Target, a (2Fe-2S) ferredoxin domain-containing protein from Alphaproteobacteria: MSEKPIKRVKADWAEVVLVCRKCSKKLKGGFGENGDQKLAKALRRALGAKGAGRKAASGVIEVDCLDVCPKGAVVAVRASAPGDWAVVPRGATISAVIESLGLAER

Starting antibody Fv: VH: EVQLVQSGAEVKKPGESLKISCKGSGYTGKITYDGWVRQMPGKGLEWMGIIWFWDSYKRYSPSFQGQVTISADKSISTAYLQWSSLKASDTAMYYCARRRISLSPKPDNYYWGQGTLVTVSS VL: QSVLTQPPSVSGAPGQRVTISCTGSSSFKNISFNVHWYQQLPGTAPKLLIYGNDNRPSGVPDRFSGSKSGTSASLAITGLQSEDEADYYCQSRDYSNIDRVFGGGTKLTVL

This is the structural model for those sequences.
Amino acid sequence: MSEKPIKRVKADWAEVVLVCRKCSKKLKGGFGENGDQKLAKALRRALGAKGAGRKAASGVIEVDCLDVCPKGAVVAVRASAPGDWAVVPRGATISAVIESLGLAER
Amino acid sequence: EVQLVQSGAEVKKPGESLKISCKGSGYTGKITYDGWVRQMPGKGLEWMGIIWFWDSYKRYSPSFQGQVTISADKSISTAYLQWSSLKASDTAMYYCARRRISLSPKPDNYYWGQGTLVTVSS
Amino acid sequence: QSVLTQPPSVSGAPGQRVTISCTGSSSFKNISFNVHWYQQLPGTAPKLLIYGNDNRPSGVPDRFSGSKSGTSASLAITGLQSEDEADYYCQSRDYSNIDRVFGGGTKLTVL
């Protein structure tokens, strides 16, 4: 019995942002113009990634707990800089988050 | 095609106020920031600070914090650089540099204005 | 401020290869920061030459190339031409301040 090959699927992602799911659930929003969006949703909207899937320029993915668990904040990581984690407080503007993560460098 | 047009050259005396502008034409993007760059006569480029049009979030380079005011009017795609009291040492060329965040990480995200020469002398 | 150090000048004859270095200080860590290069012809605004360390914008000749290793970056120009005579600036961001910083600039002279 031969092994099945590992297949590939093309995606346009040039960058990936990881957002702590547990932090986001605890905040129940806290971002966006009305303060009612989760950070990942607000980032997808700002980066033009909402609804685009693998055709987006960047992926924004919620991940399991990153073991920082900050009060009133969400941990976010730019995958191309995996050792540099941002602790994003409730109410931070999305422009401030983009600057802090260095996403405007692209 | 995005074009950045800066306000004209200025000749001022020390102590006077000044507000110069950088207007984008053909620009319709929602996620954009404008950065300001100083170039003193015969010297290199110095980053002064930025403003995001979307939410007016701004940051200053430490050397310029408290020395200038950066602002924007997103309804007319215009950023401003402002002094409350000019010094002779403010004599320089001032460029705006604008970046658009898009779905495509392409170099069409980087634009420069033509520069505004500011001369401050007694 | 010399967080990004460039040689003040470089020179080369037409057709030759020159390189311009951009070296970060020990506090300028390479964990997330791309290096961009700008060309400034006399009397004109800077022009984007290389972005994201090694990407060339449309309209920039392929004789311009960039590279980066650790806290050091390099711009290479091959097949040097008289119109390449200009000032060249690297630009990146400070590790802990997320602020943008230019190198001191390099004047390229074509002999």
């Amino acid at each position: 019995m031969s092994e099945k090959p590992i297949k590939r699927v093309k995606a346009d992602w040039a960058e990936v942002v990881l957002v702590c799911r547990k932090c986001s659930k605890k905040l129940k929003g806290g971002f966006g113009e009305n303060g009612d969006q989760k950070l990942a949703k607000a980032l997808r909207r700002a980066l033009g990634a909402k609804g685009a899937g693998r055709k987006a320029a960047s992926g924004v993915i919620e991940v399991d707990c990153l073991d920082v668990c900050p009060k009133g904040a969400v941990v976010a990581v730019r995958a191309s800089a995996p050792g540099d984690w941002a602790v994003v407080p409730r109410g931070a503007t999305i422009s401030a988050v983009i600057e802090s993560l260095g996403l405007a460098e692209r | 095609e995005v074009q950045l047009v800066q306000s004209g050259a200025e000749v001022k005396k020390p102590g006077e106020s000044l507000k110069i502008s950088c207007k984008g034409s053909g620009y319709t993007g929602k996620i954009t920031y404008d950065g300001w760059v100083r170039q003193m006569p015969g010297k290199g480029l110095e980053w002064m600070g930025i403003i995001w049009f979307w939410d007016s979030y701004k940051r200053y380079s430490p050397s310029f914090q408290g020395q200038v005011t950066i602002s924007a009017d997103k309804s007319i795609s215009t950023a401003y650089l402002q002094w409350s009291s000019l010094k002779a040492s403010d004599t320089a060329m001032y460029y705006c540099a604008r970046r658009r965040i898009s779905l495509s990480p392409k170099p069409d995200n980087y634009y420069w204005g033509q520069g505004t020469l500011v001369t401050v002398s007694s | 401020q010399s967080v990004l150090t460039q040689p003040p000048s470089v020179s080369g004859a037409p057709g030759q290869r020159v390189t311009i270095s951009c070296t970060g200080s020990s506090s300028f860590k390479n964990i997330s920061f791309n290096v961009h290069w700008y060309q400034q012809l006399p009397g004109t605004a800077p022009k984007l030459l290389i972005y994201g360390n090694d990407n060339r914008p449309s309209g920039v000749p392929d004789r311009f190339s960039g590279s980066k290793s650790g806290t050091s970056a390099s711009l290479a120009i091959t097949g040097l031409q008289s119109e390449d005579e200009a000032d060249y600036y690297c630009q990146s961001r400070d590790y802990s301040n997320i602020d943008r910083v230019f190198g001191g600039g390099t004047k390229l002279t074509v002999l």

The site centres on the target helix running from Ile94 to Leu101 and the tail that follows it, Gly102 to Arg106. It extends to Ala46 and Leu47 on another helix and to loops around Asp12 and Ala57. Binder residues are labelled VH or VL, and unlabelled residues belong to the target. Numbering is sequential along each chain and follows no antibody scheme.

All structures and outcomes here come from computational prediction of the interface, not from measurement. Each round makes one or more swaps in the current lead, the best design up to that point.

Round 1 makes the swap VL Phe33→Asp in CDR-L1, where the phenylalanine has no consistent contact with the target. The change is predicted to be neutral, and the starting design remains the current lead. The aspartate only grazes Ser80, so the position probably lies too far out for ring or charge to matter.

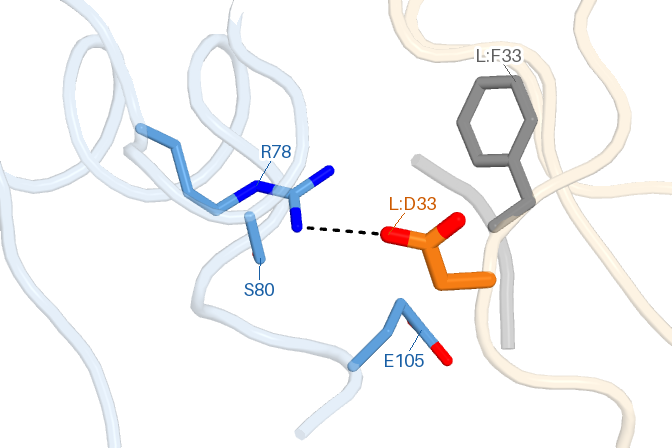
VL Phe33→Asp with Arg78, Ser80 and Glu105, showing the old side chain in gray, the new one in orange and target residues in blue. Only one of the repeated predictions is pictured each time, with dashes for its possible hydrogen bonds; the text follows the consensus of the predictions, so the two can differ.

In round 2, VH Ser104→Trp replaces a CDR-H3 serine that just brushes Ala57. The variant scores level with the current lead and is set aside. Despite its size, the indole makes only glancing contact with Asp12 and Ala57, which suggests that it finds no pocket to fill.

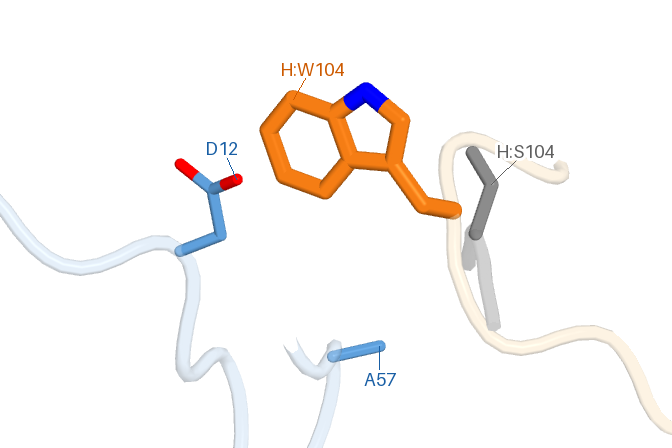
VH Ser104→Trp beside target Asp12 and Ala57.

Round 3 tests VL Arg93→Phe in CDR-L3. The arginine forms salt bridges with Glu99 and Glu105, hydrogen-bonds to the Glu99 backbone and rests against Glu105. Predicted affinity increases, and the swap is carried forward. The phenyl ring lies against Gly102 and Glu105, while VL Asn34 gains a hydrogen bond to the Arg106 backbone, VL Tyr95 meets Leu101 and VL Arg100 settles against Glu105. A flat ring may fit the surface at Gly102 better, and VL Arg100 may supply enough positive charge on its own.

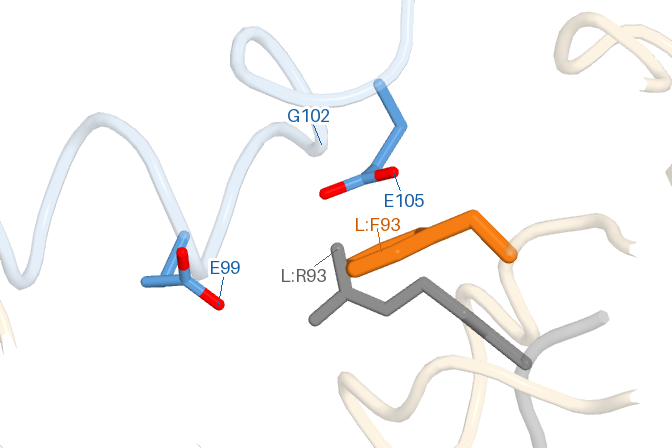
VL Arg93→Phe with target Glu99, Gly102 and Glu105.

Round 4 introduces VH Pro105→Lys in CDR-H3, where the proline backbone hydrogen-bonds to Arg106. Predicted affinity is essentially unchanged, so the current lead stands. The lysine contacts Asp12 and forms a salt bridge with it, but the proline's bond and the VL Asn34 bond to Arg106 are gone. The gain and losses plausibly cancel.

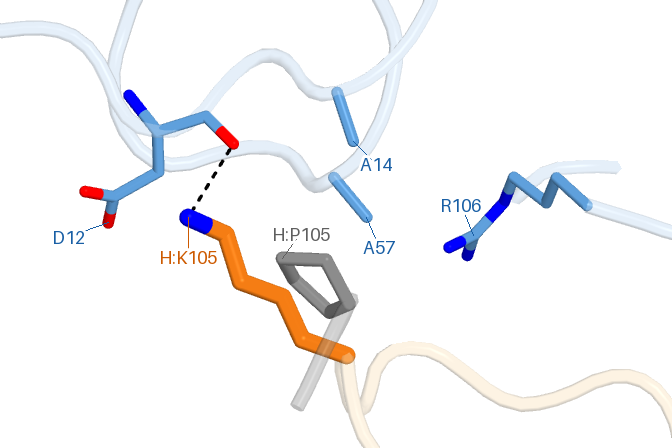
VH Pro105→Lys among target Asp12, Ala14, Ala57 and Arg106.

In round 5, VL Tyr95→Ser removes a CDR-L3 ring that leans on Asp84 and Leu101. This swap is predicted to be neutral and is not kept. The serine hydrogen-bonds to Asp84, and VL Asn34 again loses its bond to Arg106. A polar contact appears to make up for the missing ring.

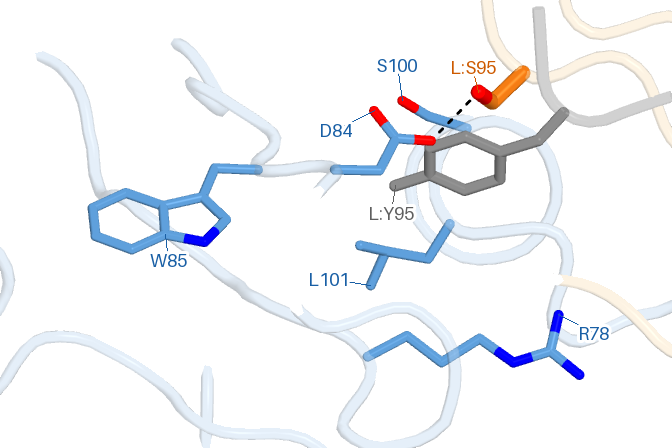
VL Tyr95→Ser with target Arg78, Asp84, Trp85, Ser100 and Leu101.

Round 6 tries VL Ile98→Leu, at a CDR-L3 residue lying against Glu99 and Ser100. The variant scores about the same as the current lead, which stays. Leucine retains only the Ser100 contact, while VL Tyr95 picks up Gly102. The different branching seems simply to redistribute the packing.

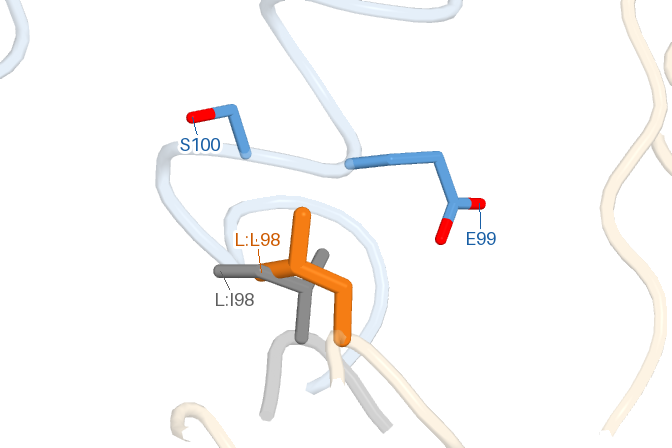
VL Ile98→Leu next to target Glu99 and Ser100.

The swap in round 7 is VH Ser102→Tyr, at a CDR-H3 serine that skims Ala46, Leu47 and Gly48. Predicted affinity holds steady, and the serine is retained. Tyrosine only just reaches Leu47 and Ala57, and the VL Asn34 bond to Arg106 is lost. The added ring probably buries little surface.

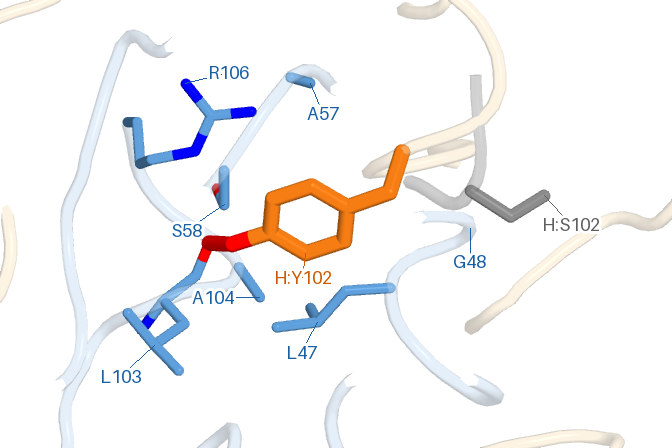
VH Ser102→Tyr with target residues including Leu47, Gly48, Ala57 and Arg106.

Round 8 combines VH Ile31→Met + VH Tyr33→Phe + VH Trp52→Tyr. In CDR-H1, the isoleucine touches Ala46, and the tyrosine rests on Ala104 and hydrogen-bonds to Glu105. In CDR-H2, the tryptophan covers Ser95, Ile98, Glu99 and Ala104 and hydrogen-bonds to Glu99. The combination scores above the current lead and replaces it.

VH Met31 now spans Ala46 and Ile98, and VH Phe33 keeps Ala104 without the Glu105 bond. VH Tyr52 gives up Ala104 but preserves the helix contacts and the Glu99 bond. Elsewhere, VH Leu103 gains Ser58 and target Leu103, and VH Tyr110 meets Glu105. A flexible methionine and smaller aromatics may let the loops seat more closely, although no single swap can be credited.

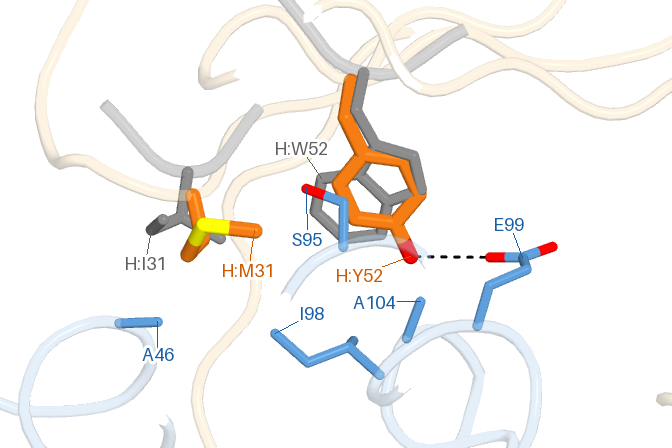
VH Trp52→Tyr + VH Ile31→Met with target Ala46, Ser95, Ile98, Glu99 and Ala104.

Round 9 applies VH Pro105→Lys to this background, in which the proline lightly contacts Asp12, Ala14 and Arg106. Here the swap is predicted to be beneficial and joins the current lead. The lysine itself only grazes Ala14, Ala57 and Arg106, while VL Gln91 gains a hydrogen bond to Glu105 and VL Asn34 loses its bond to Arg106. These contacts do not readily explain the gain, but the contrast with round 4 suggests that it depends on the surrounding residues.

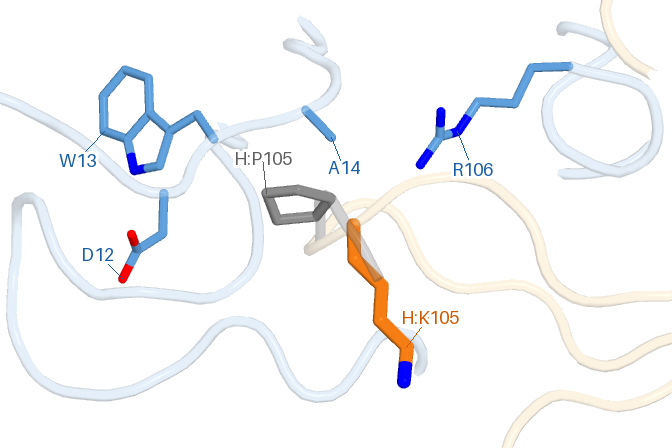
VH Pro105→Lys near target Asp12, Trp13, Ala14 and Arg106.

Round 10 brings together VH Tyr52→His + VH Ser104→Phe + VL Ile31→Asn. The tyrosine lies on Ser95, Ile98 and Glu99 and bonds to Glu99, the serine brushes Ala14, Ala57 and Arg106, and the CDR-L1 isoleucine contacts Asp84. Predicted affinity decreases, and none of the swaps is kept.

VH His52 hydrogen-bonds to Ser95 and Glu99 but leaves Ile98, VH Phe104 meets Ala57, and VL Asn31 meets Pro82. New contacts link VH Trp54 to Ser95, VL Ser32 to Asp84 and VL Tyr95 to Ala81. However, VH Met31 loses Ile98, VH Trp54 loses Ala46, and VH Asp55 loses its bond to the Ser95 backbone. Poorer hydrophobic cover is a plausible cause, though the swaps cannot be separated.

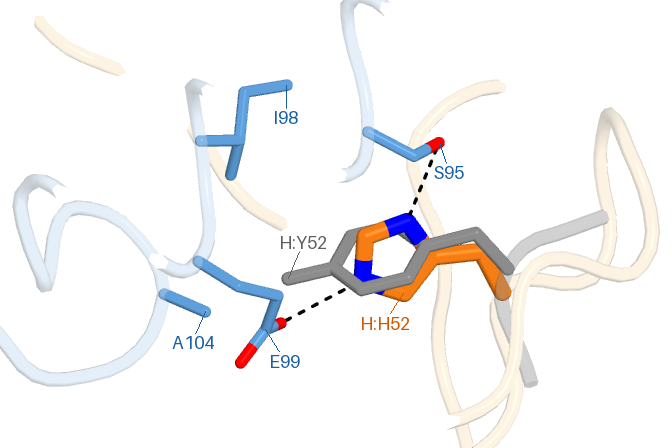
VH Tyr52→His with target Ser95, Ile98, Glu99 and Ala104.

In round 11, VH Tyr52→Arg alone replaces the ring that covers Ser95, Ile98 and Glu99 and bonds to Glu99. The variant scores far below the current lead and is dropped. It cannot be placed reliably on the target, so its contacts are unknown. Although arginine could in principle pair with Glu99, the position seems to need aromatic packing.

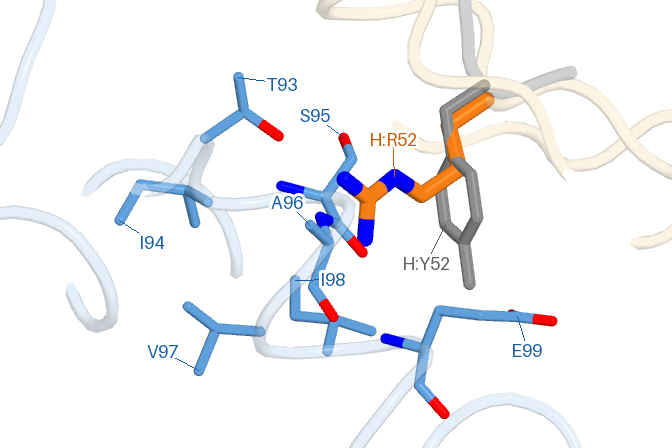
VH Tyr52→Arg overlaid on the earlier design's pose, with target Thr93 through Glu99.

Round 12 makes the CDR-H2 swap VH Asp55→Met. The aspartate sits against Ser95 and hydrogen-bonds to both its side chain and its backbone. The change is predicted to be strongly deleterious and is discarded. No dependable binding geometry emerges. A carboxylate suits the exposed backbone amides at the start of a helix, and methionine presumably cannot take over that role.

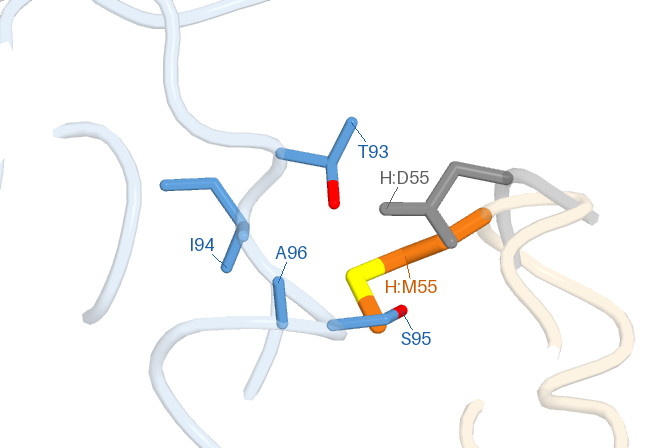
VH Asp55→Met overlaid on the earlier design's pose, with target Thr93, Ile94, Ser95 and Ala96.

Round 13 tests VL Arg100→Lys in CDR-L3, where the arginine forms salt bridges with Glu99 and Glu105 and lies against the latter. Predicted affinity decreases sharply, so the arginine stays. Lysine keeps only the Glu105 salt bridge, and VL Tyr95 loses a hydrogen bond to Arg78. Since the charge is the same, the likely difference is the broad guanidinium group, which can engage both glutamates at once.

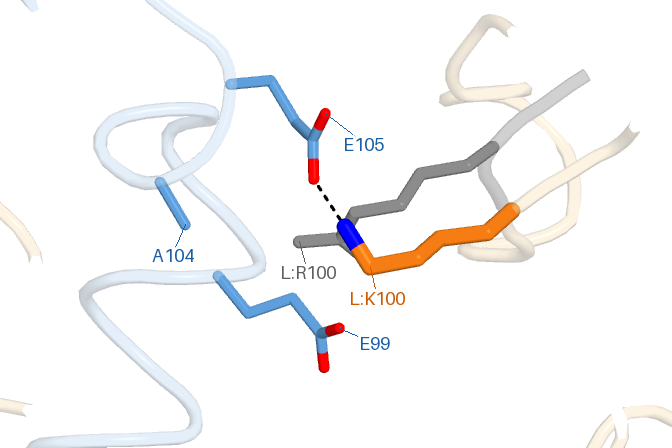
VL Arg100→Lys with target Glu99, Ala104 and Glu105.

In round 14, VH Trp54→Tyr changes a CDR-H2 ring that rests on Ala46. The variant scores above the current lead and takes its place. Tyrosine maintains the Ala46 contact, and VH Ile101 gains contact with target Leu103. The smaller ring may allow CDR-H3 to settle closer, an indirect effect that the contacts only suggest.

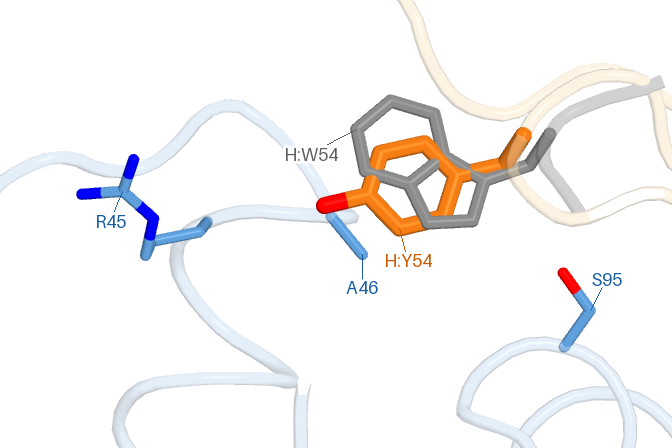
VH Trp54→Tyr beside target Arg45, Ala46 and Ser95.

Round 15 combines VH Ser102→Thr + VH Tyr110→His + VL Ile98→Leu. The serine backbone bonds to Arg106, the CDR-H3 tyrosine touches and hydrogen-bonds to Glu105, and the isoleucine contacts Glu99 and Ser100. Together they are predicted to be neutral, leaving the current lead in place.

VH Thr102 preserves the backbone bond, VH His110 has no lasting contact, and VL Leu98 holds only Ser100. VH Arg99 trades its bond to the Arg106 backbone for a salt bridge with Glu105, and VL Ile31 reaches Ala81. The new salt bridge may offset the loss of the tyrosine.

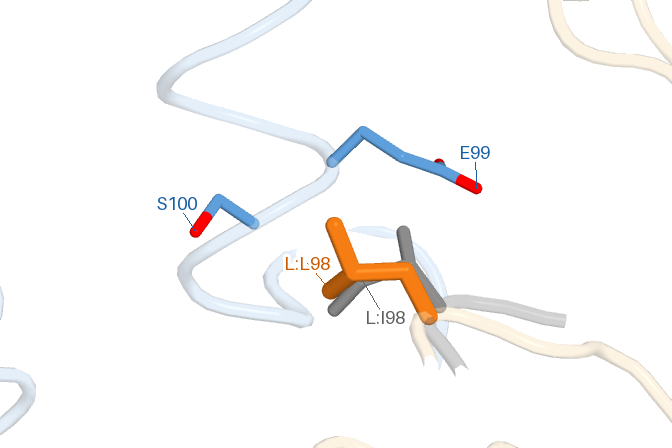
VL Ile98→Leu with target Glu99 and Ser100.

Round 16 introduces VL Ser32→Leu at a CDR-L1 position with no regular target contact. Predicted affinity hardly moves, and the swap is not adopted. Leucine merely skirts Arg78 and Ser80, polar residues that probably offer it little.

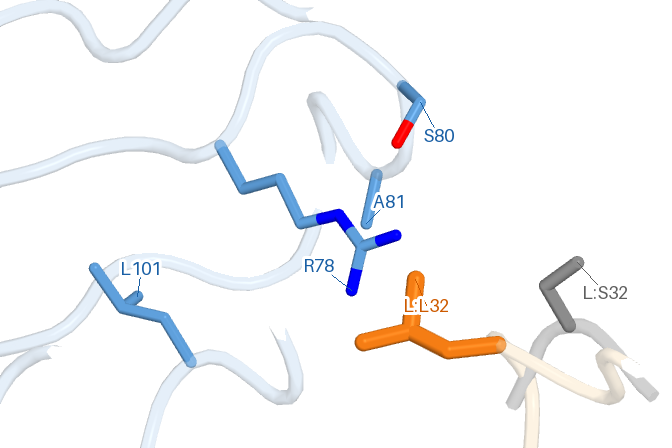
VL Ser32→Leu near target Arg78, Ser80, Ala81 and Leu101.

Round 17 joins VH Tyr52→Glu + VH Asp55→Thr + VL Arg100→Lys. The tyrosine covers Ser95, Ile98 and Glu99, the aspartate bonds to Ser95 and the backbone of Ile94 and Ser95, and the arginine bridges Glu99 and Glu105. This variant scores far below the current lead and is rejected. Its placement is too uncertain to assign contacts. Glutamate may repel Glu99, but each of these positions has already been sensitive alone, so the loss cannot be assigned to one swap.

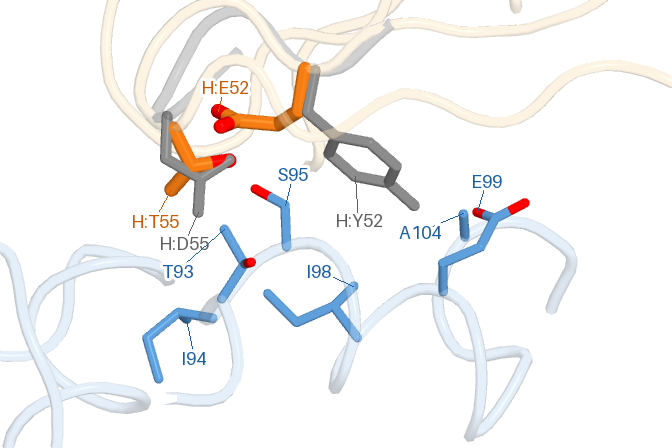
VH Tyr52→Glu + VH Asp55→Thr overlaid on the earlier design's pose, with target residues including Ile94, Ser95, Ile98 and Glu99.

In round 18, VL Ile31→Asp replaces a CDR-L1 residue that has no persistent target contact in the current lead. The swap is predicted to be neutral and is left out. Aspartate makes only faint contact with Ser80 through Gly83, consistent with a position at the rim of the interface.

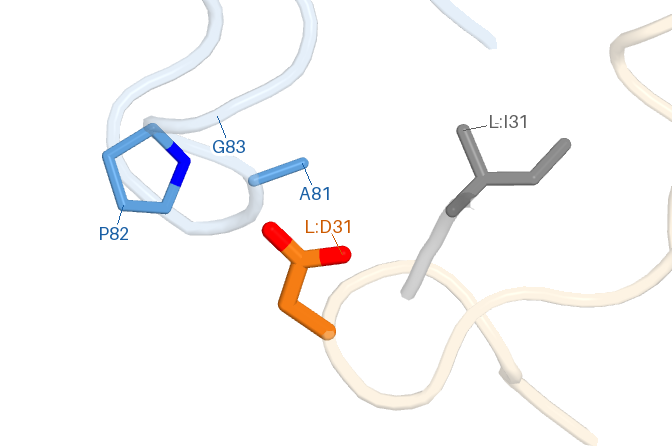
VL Ile31→Asp with target Ala81, Pro82 and Gly83, the earlier binder overlaid on the new pose.

The best design overall is the one from round 14, carrying VH Ile31→Met + VH Tyr33→Phe + VH Trp52→Tyr + VH Trp54→Tyr + VH Pro105→Lys + VL Arg93→Phe. It scores far above the starting design, and its interface is predicted with confidence.

Final Fv: VH: EVQLVQSGAEVKKPGESLKISCKGSGYTGKMTFDGWVRQMPGKGLEWMGIIYFYDSYKRYSPSFQGQVTISADKSISTAYLQWSSLKASDTAMYYCARRRISLSKKPDNYYWGQGTLVTVSS VL: QSVLTQPPSVSGAPGQRVTISCTGSSSFKNISFNVHWYQQLPGTAPKLLIYGNDNRPSGVPDRFSGSKSGTSASLAITGLQSEDEADYYCQSFDYSNIDRVFGGGTKLTVL

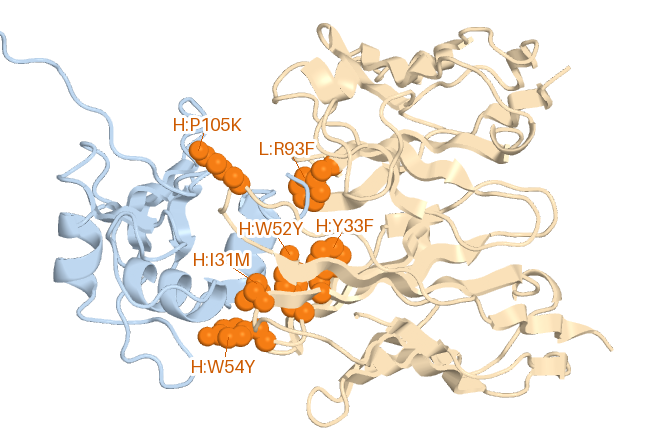
The final complex, with the target in pale blue, the binder in pale orange and side chains that differ from the start as orange spheres.

The predictions favor a binder that holds the Ile94 to Leu101 helix and its tail through three anchors. These are a large aromatic hydrogen-bond donor, VH Tyr52, over Ile98 and Glu99; a short carboxylate, VH Asp55, at the start of the helix; and a guanidinium, VL Arg100, between Glu99 and Glu105. In the final model, VH Tyr57 and VL Ile98 also line the helix, while VH Tyr110, VL His36 and VL Gln91 hydrogen-bond to Glu105.

Around the anchors, the predictions favor uncharged packing: VL Phe93 at Gly102, VH Tyr54 at Ala46 and, as a set with VH Tyr52, VH Met31 and VH Phe33 at Ile98 and Ala104. CDR-H3 lays VH Ile101 and VH Leu103 against target Leu47 and Leu103, and makes several bonds through its backbone, which may explain its tolerance at VH 102 and VH 104. Lysine at VH 105 is favored only in the later background, and single swaps at VL 31 to 33 make little difference. The changes to avoid are a charged residue at VH 52, loss of the carboxylate at VH 55, uncovering Ile98, and even the seemingly conservative lysine at VL 100.